User: The target is the mRNA interferase RelE/StbE from Thermodesulfobacteriota: MAYKIKYTPATLKQLSKLDKPIAKKIMDYMDDRAEHPTGAGKALKGNLKGHWRHRVGNYRVISFIDDDVLTVLVVRIGHRKNVYHK

The starting antibody Fv, with heavy (HC) and light (LC) chains each numbered sequentially, is: VH: EVKLEESGGGLVQPGGSMKLSCVASGFDFDIYQINWVRQSPEKGLEWVAEIANIHDRIVTYYAESVKGRFTISSDKSKRSVYLQMNNLRAEDTGIYFCSLLLGDYDYWGQGTLVTVSS VL: QAVVTQESALTTSPGETVTLTCRSSTGAVLKDNDANWVQEKPDHLFTGLIGGTSDRIPGVPARFSGSLIGDKAALTITGAQTDDEAIYFCALLGRFETVFGGGTKLTVL

The two are predicted to dock like this:
Amino acid sequence: MAYKIKYTPATLKQLSKLDKPIAKKIMDYMDDRAEHPTGAGKALKGNLKGHWRHRVGNYRVISFIDDDVLTVLVVRIGHRKNVYHK
Amino acid sequence: EVKLEESGGGLVQPGGSMKLSCVASGFDFDIYQINWVRQSPEKGLEWVAEIANIHDRIVTYYAESVKGRFTISSDKSKRSVYLQMNNLRAEDTGIYFCSLLLGDYDYWGQGTLVTVSS
Amino acid sequence: QAVVTQESALTTSPGETVTLTCRSSTGAVLKDNDANWVQEKPDHLFTGLIGGTSDRIPGVPARFSGSLIGDKAALTITGAQTDDEAIYFCALLGRFETVFGGGTKLTVL
């Protein structure tokens, strides 16, 4: 069962600021989440339940997986060096 | 210098169709988030649709009020974004702007008037 | 469906500091809501002021600043000028959509 991959407008803006190879790598990884929503990601807990953290090179991608509407929503992208500067 | 120029508005009957165009210049057309926003006296500003291009990956979103009736698209070779509007209703009447809303380069065109009336 | 609420109207005087606010029906406005502020002048002349909650658009005067104050996004005009008389809209990113507020009519007397 295939999930739709959606990006918040904020994450589209983040992607637009990345070098082309990196942006492509992240989006290709997320495209694969259509058939493997969790991938090799890590489930987040507590107030982030339903969220997953993925590692793509030096970047981390936070997604929300909504099984009711079969959607993986990308909500945050960040370089691992800057993960705590939000 | 960023420029956005809308065209294609006019008078149309309910149930009719119309295609709006937005010609863009002054930025990298391989990377953009362009929005259609409309303004009416009754509803103020209303976001209609978004098209984003991220290195040839196209992403589109629509407001619930237009989903299934409107289609946003682009033509990279013409540096243009389009809004195909079908099954038009009186409530679609307004001034339609294309905009680089949301981010560091928020620029608006001058708008094109769409009037849906018998 | 999110509703974005702004003051209907505010009045200030030249030289004063005025703050416009923007609230979401779904909860506190956060950095991820990417608040945008846009100025409308006659006739339907829209000028972007602030994006990304606090990032001033190039060419926008320094008297305009954006921030989060409590649960709301805010636009602050420090040292208002008569030319700042306009309607100010905020826009917030929801999950899949952008939602505009109803606009604040700012009068400078």

Model: All structures and binding outcomes here are predictions, with no affinity measurements behind them.

User: What does LC R95L do in CDR-L3?

Model: Predicted binding is reduced. The arginine rests against target L73, whereas the leucine mutant cannot be placed reliably. Hydrophobic contact alone may be insufficient here.

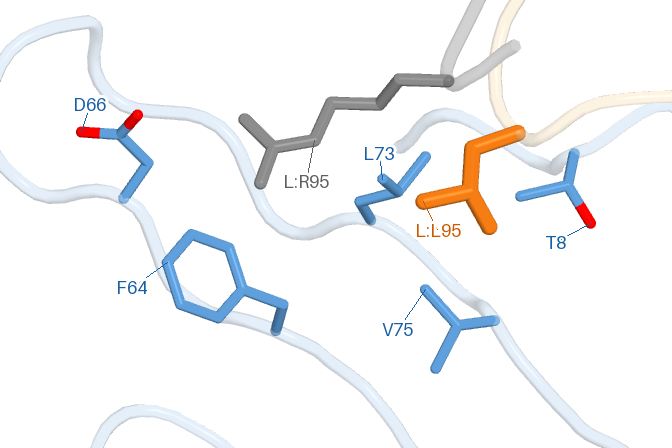
LC R95L near target F64, L73 and V75, with the old side chain gray, the new one orange and target residues blue. Dashes in these pictures mark polar contacts in a single prediction; the text counts only contacts that most of the models share.

User: And LC R95K?

Model: Predicted binding is essentially unchanged. Lysine keeps the contact with target L73, suggesting that another long, positive side chain can serve. The working design retains arginine.

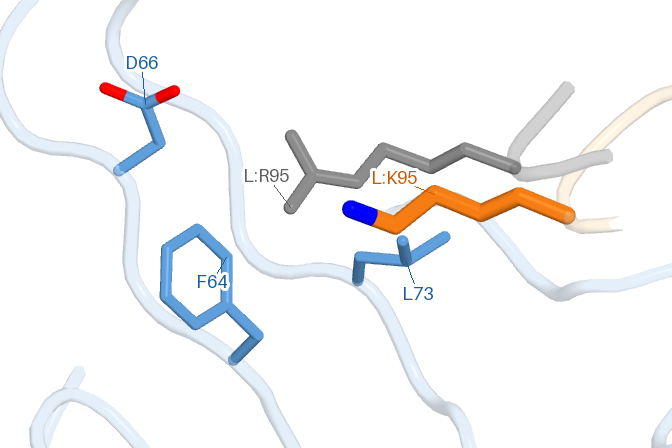
LC R95K with target F64, D66 and L73.

User: What about HC L102E + G103S in CDR-H3?

Model: The calculation disfavors the pair. Both original residues graze target K13, and HC L102 also brushes target P9. The mutant has no dependable pose, so the cause is unclear.

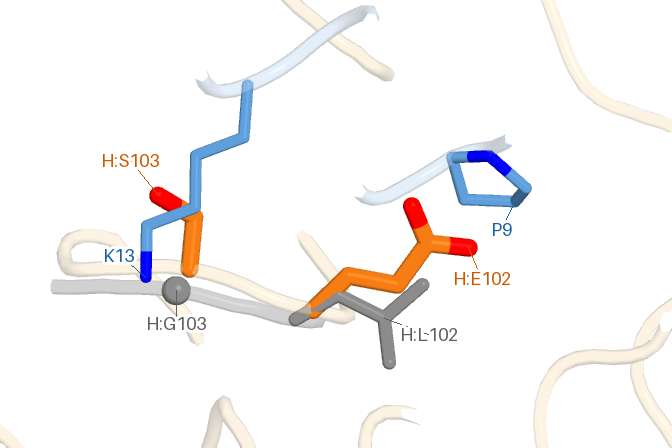
HC L102E + G103S with target P9 and K13.

User: How does HC I54W fare in CDR-H2?

Model: It ranks lower. Isoleucine nestles against target L12, L15, S16 and M27, a largely hydrophobic helical patch. Tryptophan yields no reliable placement, perhaps because it is too bulky.

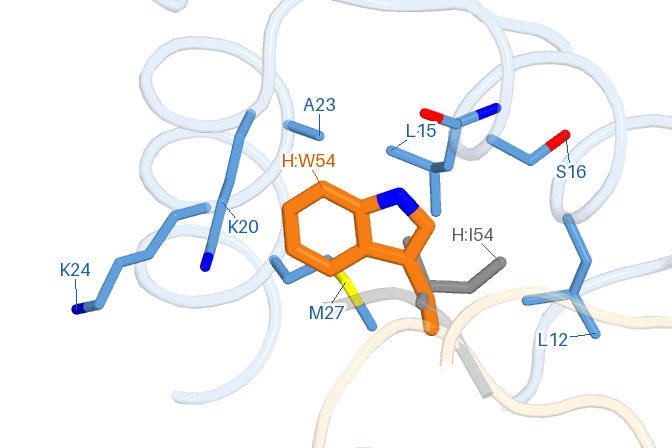
HC I54W with target L12, L15, S16 and M27.

User: What happens with LC I57A in CDR-L2?

Model: Predicted binding is improved, and this mutant becomes the working design. Neither side chain touches the target consistently, so contacts do not explain the gain.

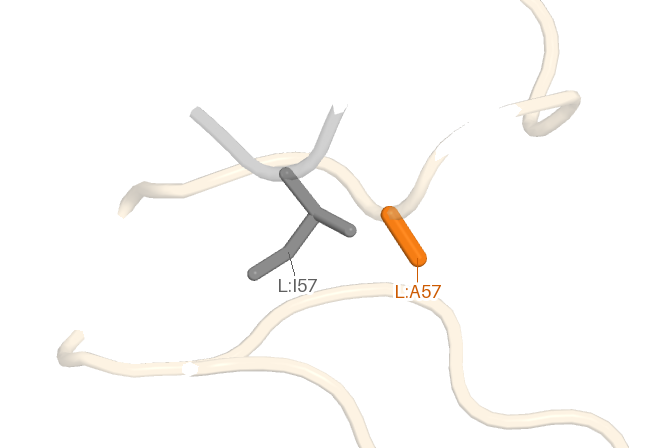
LC I57A, with no target residue close enough to be drawn.

User: And HC I54V?

Model: It is predicted to diminish binding. In the working design, isoleucine meets target L15, S16 and M27. Valine meets target L12 and L15 instead, while HC H55 picks up target A23. The shorter side chain may cover the patch less well in this setting.

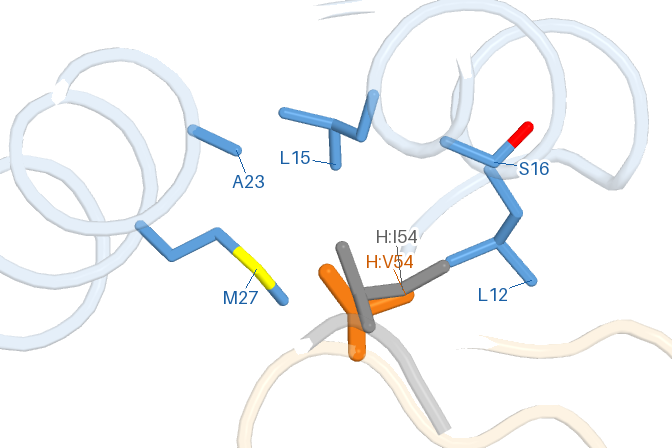
HC I54V with target L12, L15, S16 and M27.

User: What about HC I54T + H55D?

Model: Predicted binding is sharply reduced. The originals contact the hydrophobic patch and target K20, respectively, while the mutant's placement is uncertain. Added polarity may suit this surface poorly, but the mutations' effects cannot be separated.

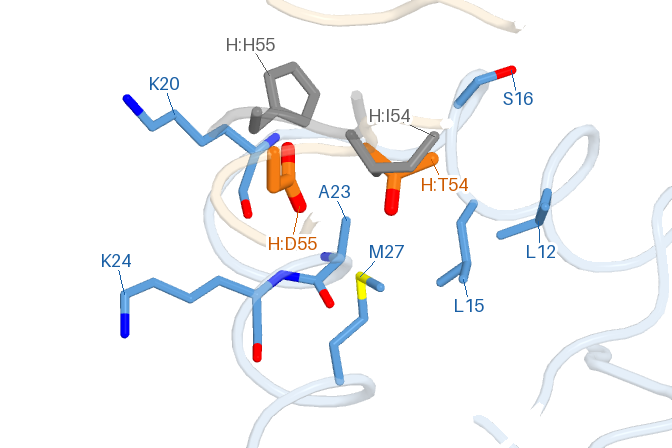
HC I54T + H55D laid onto the earlier design's pose, with target L15, S16, K20 and M27.

User: How about HC I31N + LC F96E, in CDR-H1 and CDR-L3?

Model: The calculation favors the pair, and both join the working design. HC N31 keeps isoleucine's contact with target S16 and adds a hydrogen bond to its backbone. LC F96 lay against target K6 and L73; glutamate gives up the leucine but forms a salt bridge with the lysine.

Elsewhere, HC H55 gains hydrogen bonds to the backbone of target L15 and L18, HC I54 regains target L12, and HC Y61 loses target K6. Better polar pairing plausibly helps, though neither mutation can be credited alone.

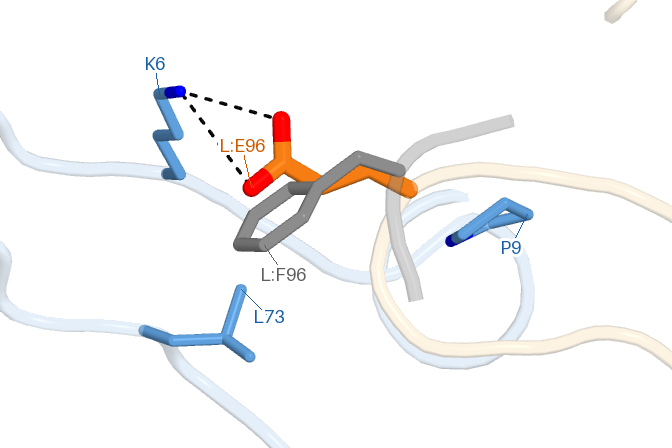
LC F96E with target K6, P9 and L73.

User: What does HC L101Y do in CDR-H3?

Model: It is predicted to boost binding and is carried forward. Like leucine, tyrosine lies against target K13, but the lysine's other partners change. It loses its salt bridge with HC D104, gaining a hydrogen bond from LC N36 and contact with LC L93. The ring may help settle it against the light chain.

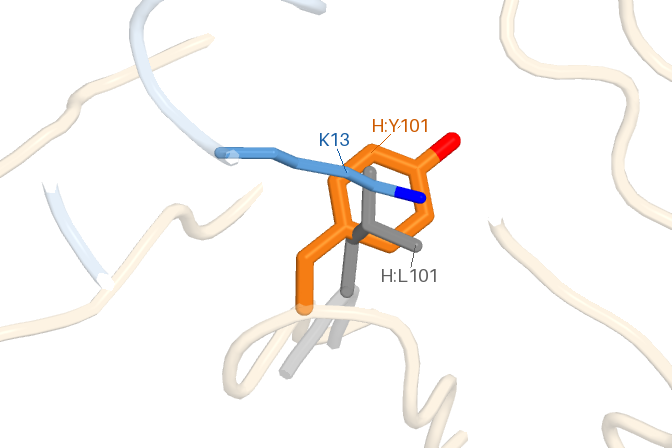
HC L101Y with target K13.

User: And HC G103H?

Model: This mutant ranks lower. Glycine skims target K13, S16 and K17, whereas histidine makes no lasting contact. HC Q33 also loses its hydrogen bond to the backbone of target P9. The loop may need glycine's compactness or flexibility.

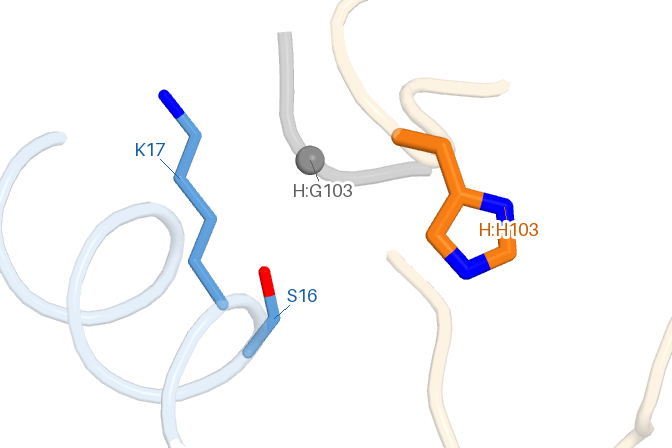
HC G103H with target S16 and K17.

User: What does HC I54V do in the current working design?

Model: It is predicted to be tolerated, with no clear gain, so isoleucine stays. Both residues reach target L12, L15 and S16, and HC H55 adds contact with target M27. Valine's effect seems to depend on its surroundings.

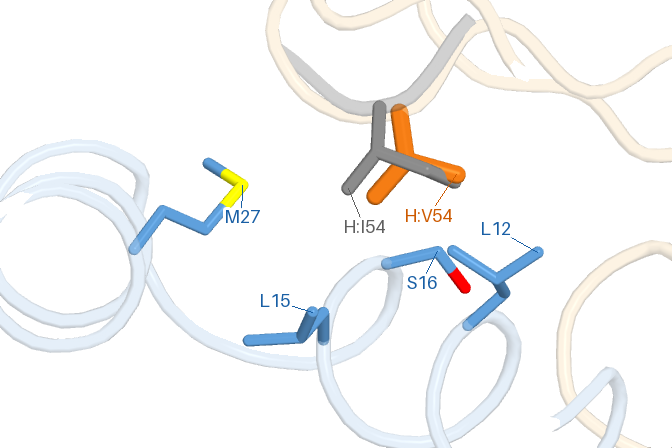
HC I54V with target L12, L15, S16 and M27.

User: How does LC R95N fare?

Model: It is predicted to be severely damaging. Asparagine still touches target L73, but LC N36 loses its hydrogen bond to target K13. Together with the leucine and lysine mutants, this suggests that length or positive charge matters beyond simply reaching target L73.

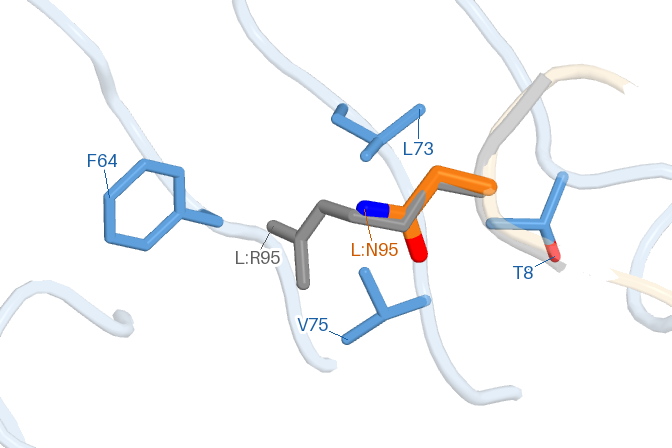
LC R95N with target F64, L73 and V75.

User: What about LC E96Y?

Model: It ranks far lower. Tyrosine contacts target K6 and L73 but cannot keep glutamate's salt bridge. The hydrogen bonds from HC Q33 to target P9 and LC N36 to target K13 also disappear. Charge pairing appears more valuable here than aromatic contact.

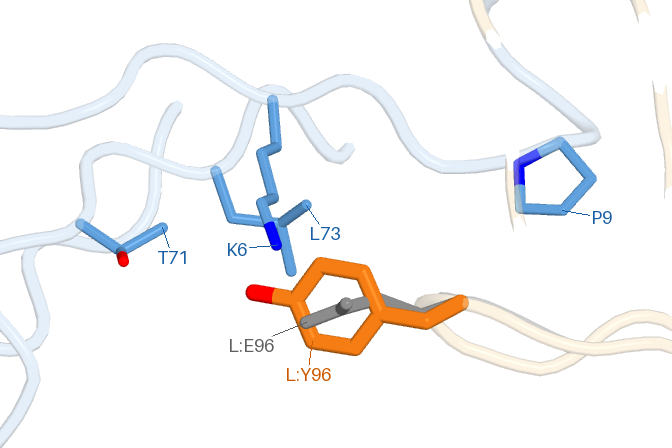
LC E96Y with target K6, P9 and L73.

User: And LC D32Y + L93E, in CDR-L1 and CDR-L3?

Model: The pair is strongly disfavored by the calculation. LC D32's salt bridge with target R76 gives way to a tyrosine that only brushes target A10. LC E93 trades leucine's contacts with target P9, A10 and K13 for a salt bridge to that lysine, which loses its bond to LC N36. The new bridge apparently cannot offset the losses, though either mutation could be responsible.

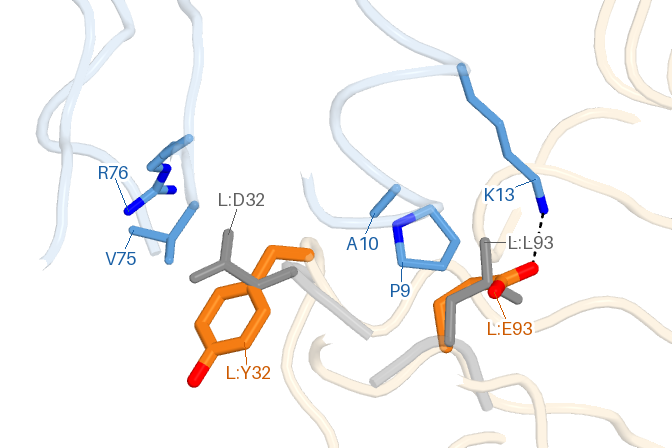
LC D32Y + L93E with target P9, A10, K13 and R76.

User: What happens with LC E97L in CDR-L3?

Model: Predicted binding is greatly reduced. Both side chains only graze target P9, so direct contact explains little. However, HC Q33 loses its hydrogen bonds to the backbone of target P9 and K13, as does HC H55 with target L15. Glutamate may support the overall fit indirectly.

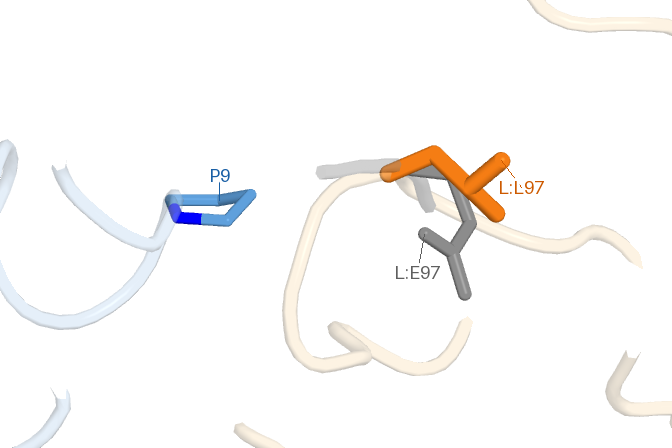
LC E97L with target P9.

User: How about LC D34I in CDR-L1?

Model: It is predicted to diminish binding substantially. Aspartate contacts target A10 and forms a salt bridge with target K13; isoleucine keeps only the alanine. HC D104 regains its bridge to that lysine, but HC Q33 loses side-on contact with it, HC N31 loses its hydrogen bond to target S16, and HC H55 leaves target A23. Which acid holds the lysine seems to matter.

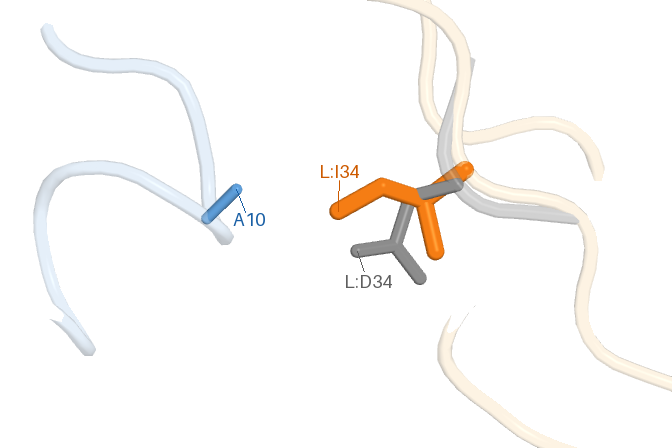
LC D34I with target A10, the old binder laid onto the new pose.

User: And HC I54V + LC A28P?

Model: Predicted binding is about unchanged, so neither is adopted. Valine preserves the contacts with target L12, L15 and S16, and neither alanine nor proline at this CDR-L1 position steadily touches the target. HC N31 loses its hold on target S16 without an evident penalty.

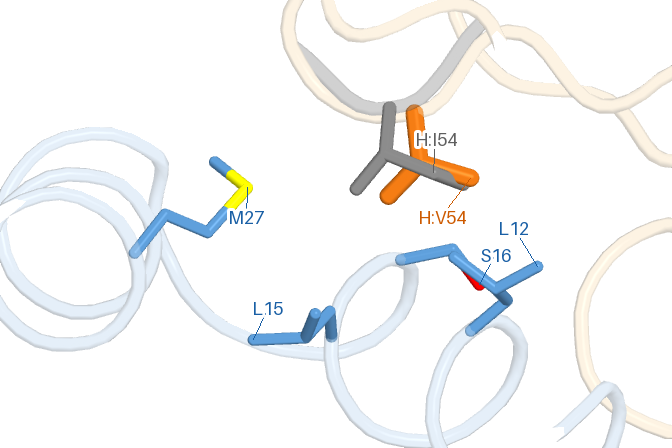
HC I54V with target L12, L15, S16 and M27.

User: Which design is best overall?

Model: The working design with HC I31N + L101Y and LC I57A + F96E ranks far higher than the start, and its interface is predicted with confidence: VH: EVKLEESGGGLVQPGGSMKLSCVASGFDFDNYQINWVRQSPEKGLEWVAEIANIHDRIVTYYAESVKGRFTISSDKSKRSVYLQMNNLRAEDTGIYFCSLYLGDYDYWGQGTLVTVSS VL: QAVVTQESALTTSPGETVTLTCRSSTGAVLKDNDANWVQEKPDHLFTGLIGGTSDRAPGVPARFSGSLIGDKAALTITGAQTDDEAIYFCALLGREETVFGGGTKLTVL

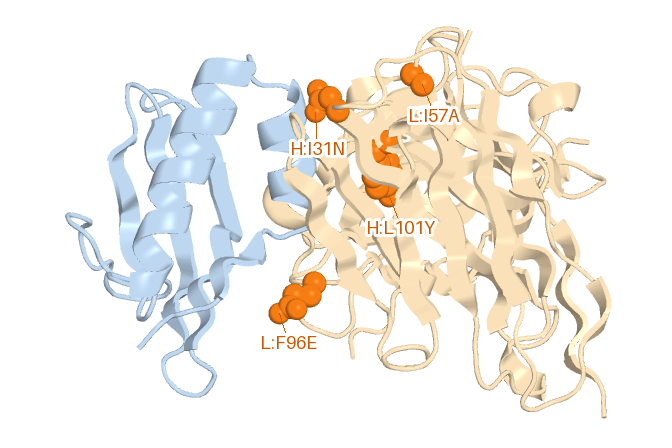
The whole final complex, target pale blue and binder pale orange, with side chains that differ from the start as orange spheres.

User: What does this target want from a binder?

Model: The predictions favor acids facing its basic residues, especially LC E96 at target K6 and LC D34 at target K13, with HC Y101, LC N36 and LC L93 also surrounding the latter lysine. LC D32, HC D56 and HC D104 pair with target R76, K20 and K17, respectively, and HC R57 with target D28 and D31, though these pairings are not tested individually.

The patch around target L12 and L15 suits a modest, branched hydrophobic residue at HC 54, with isoleucine the more consistent choice. LC 95 favors arginine or lysine beside target L73. HC N31, Q33, H55 and Y61 supply hydrogen bonds to the target's backbone.

The calculations argue against bulk at HC 54 or 103, short neutral residues at LC 95, and replacing the acids at LC 34, 96 or 97 with hydrophobic or aromatic side chains.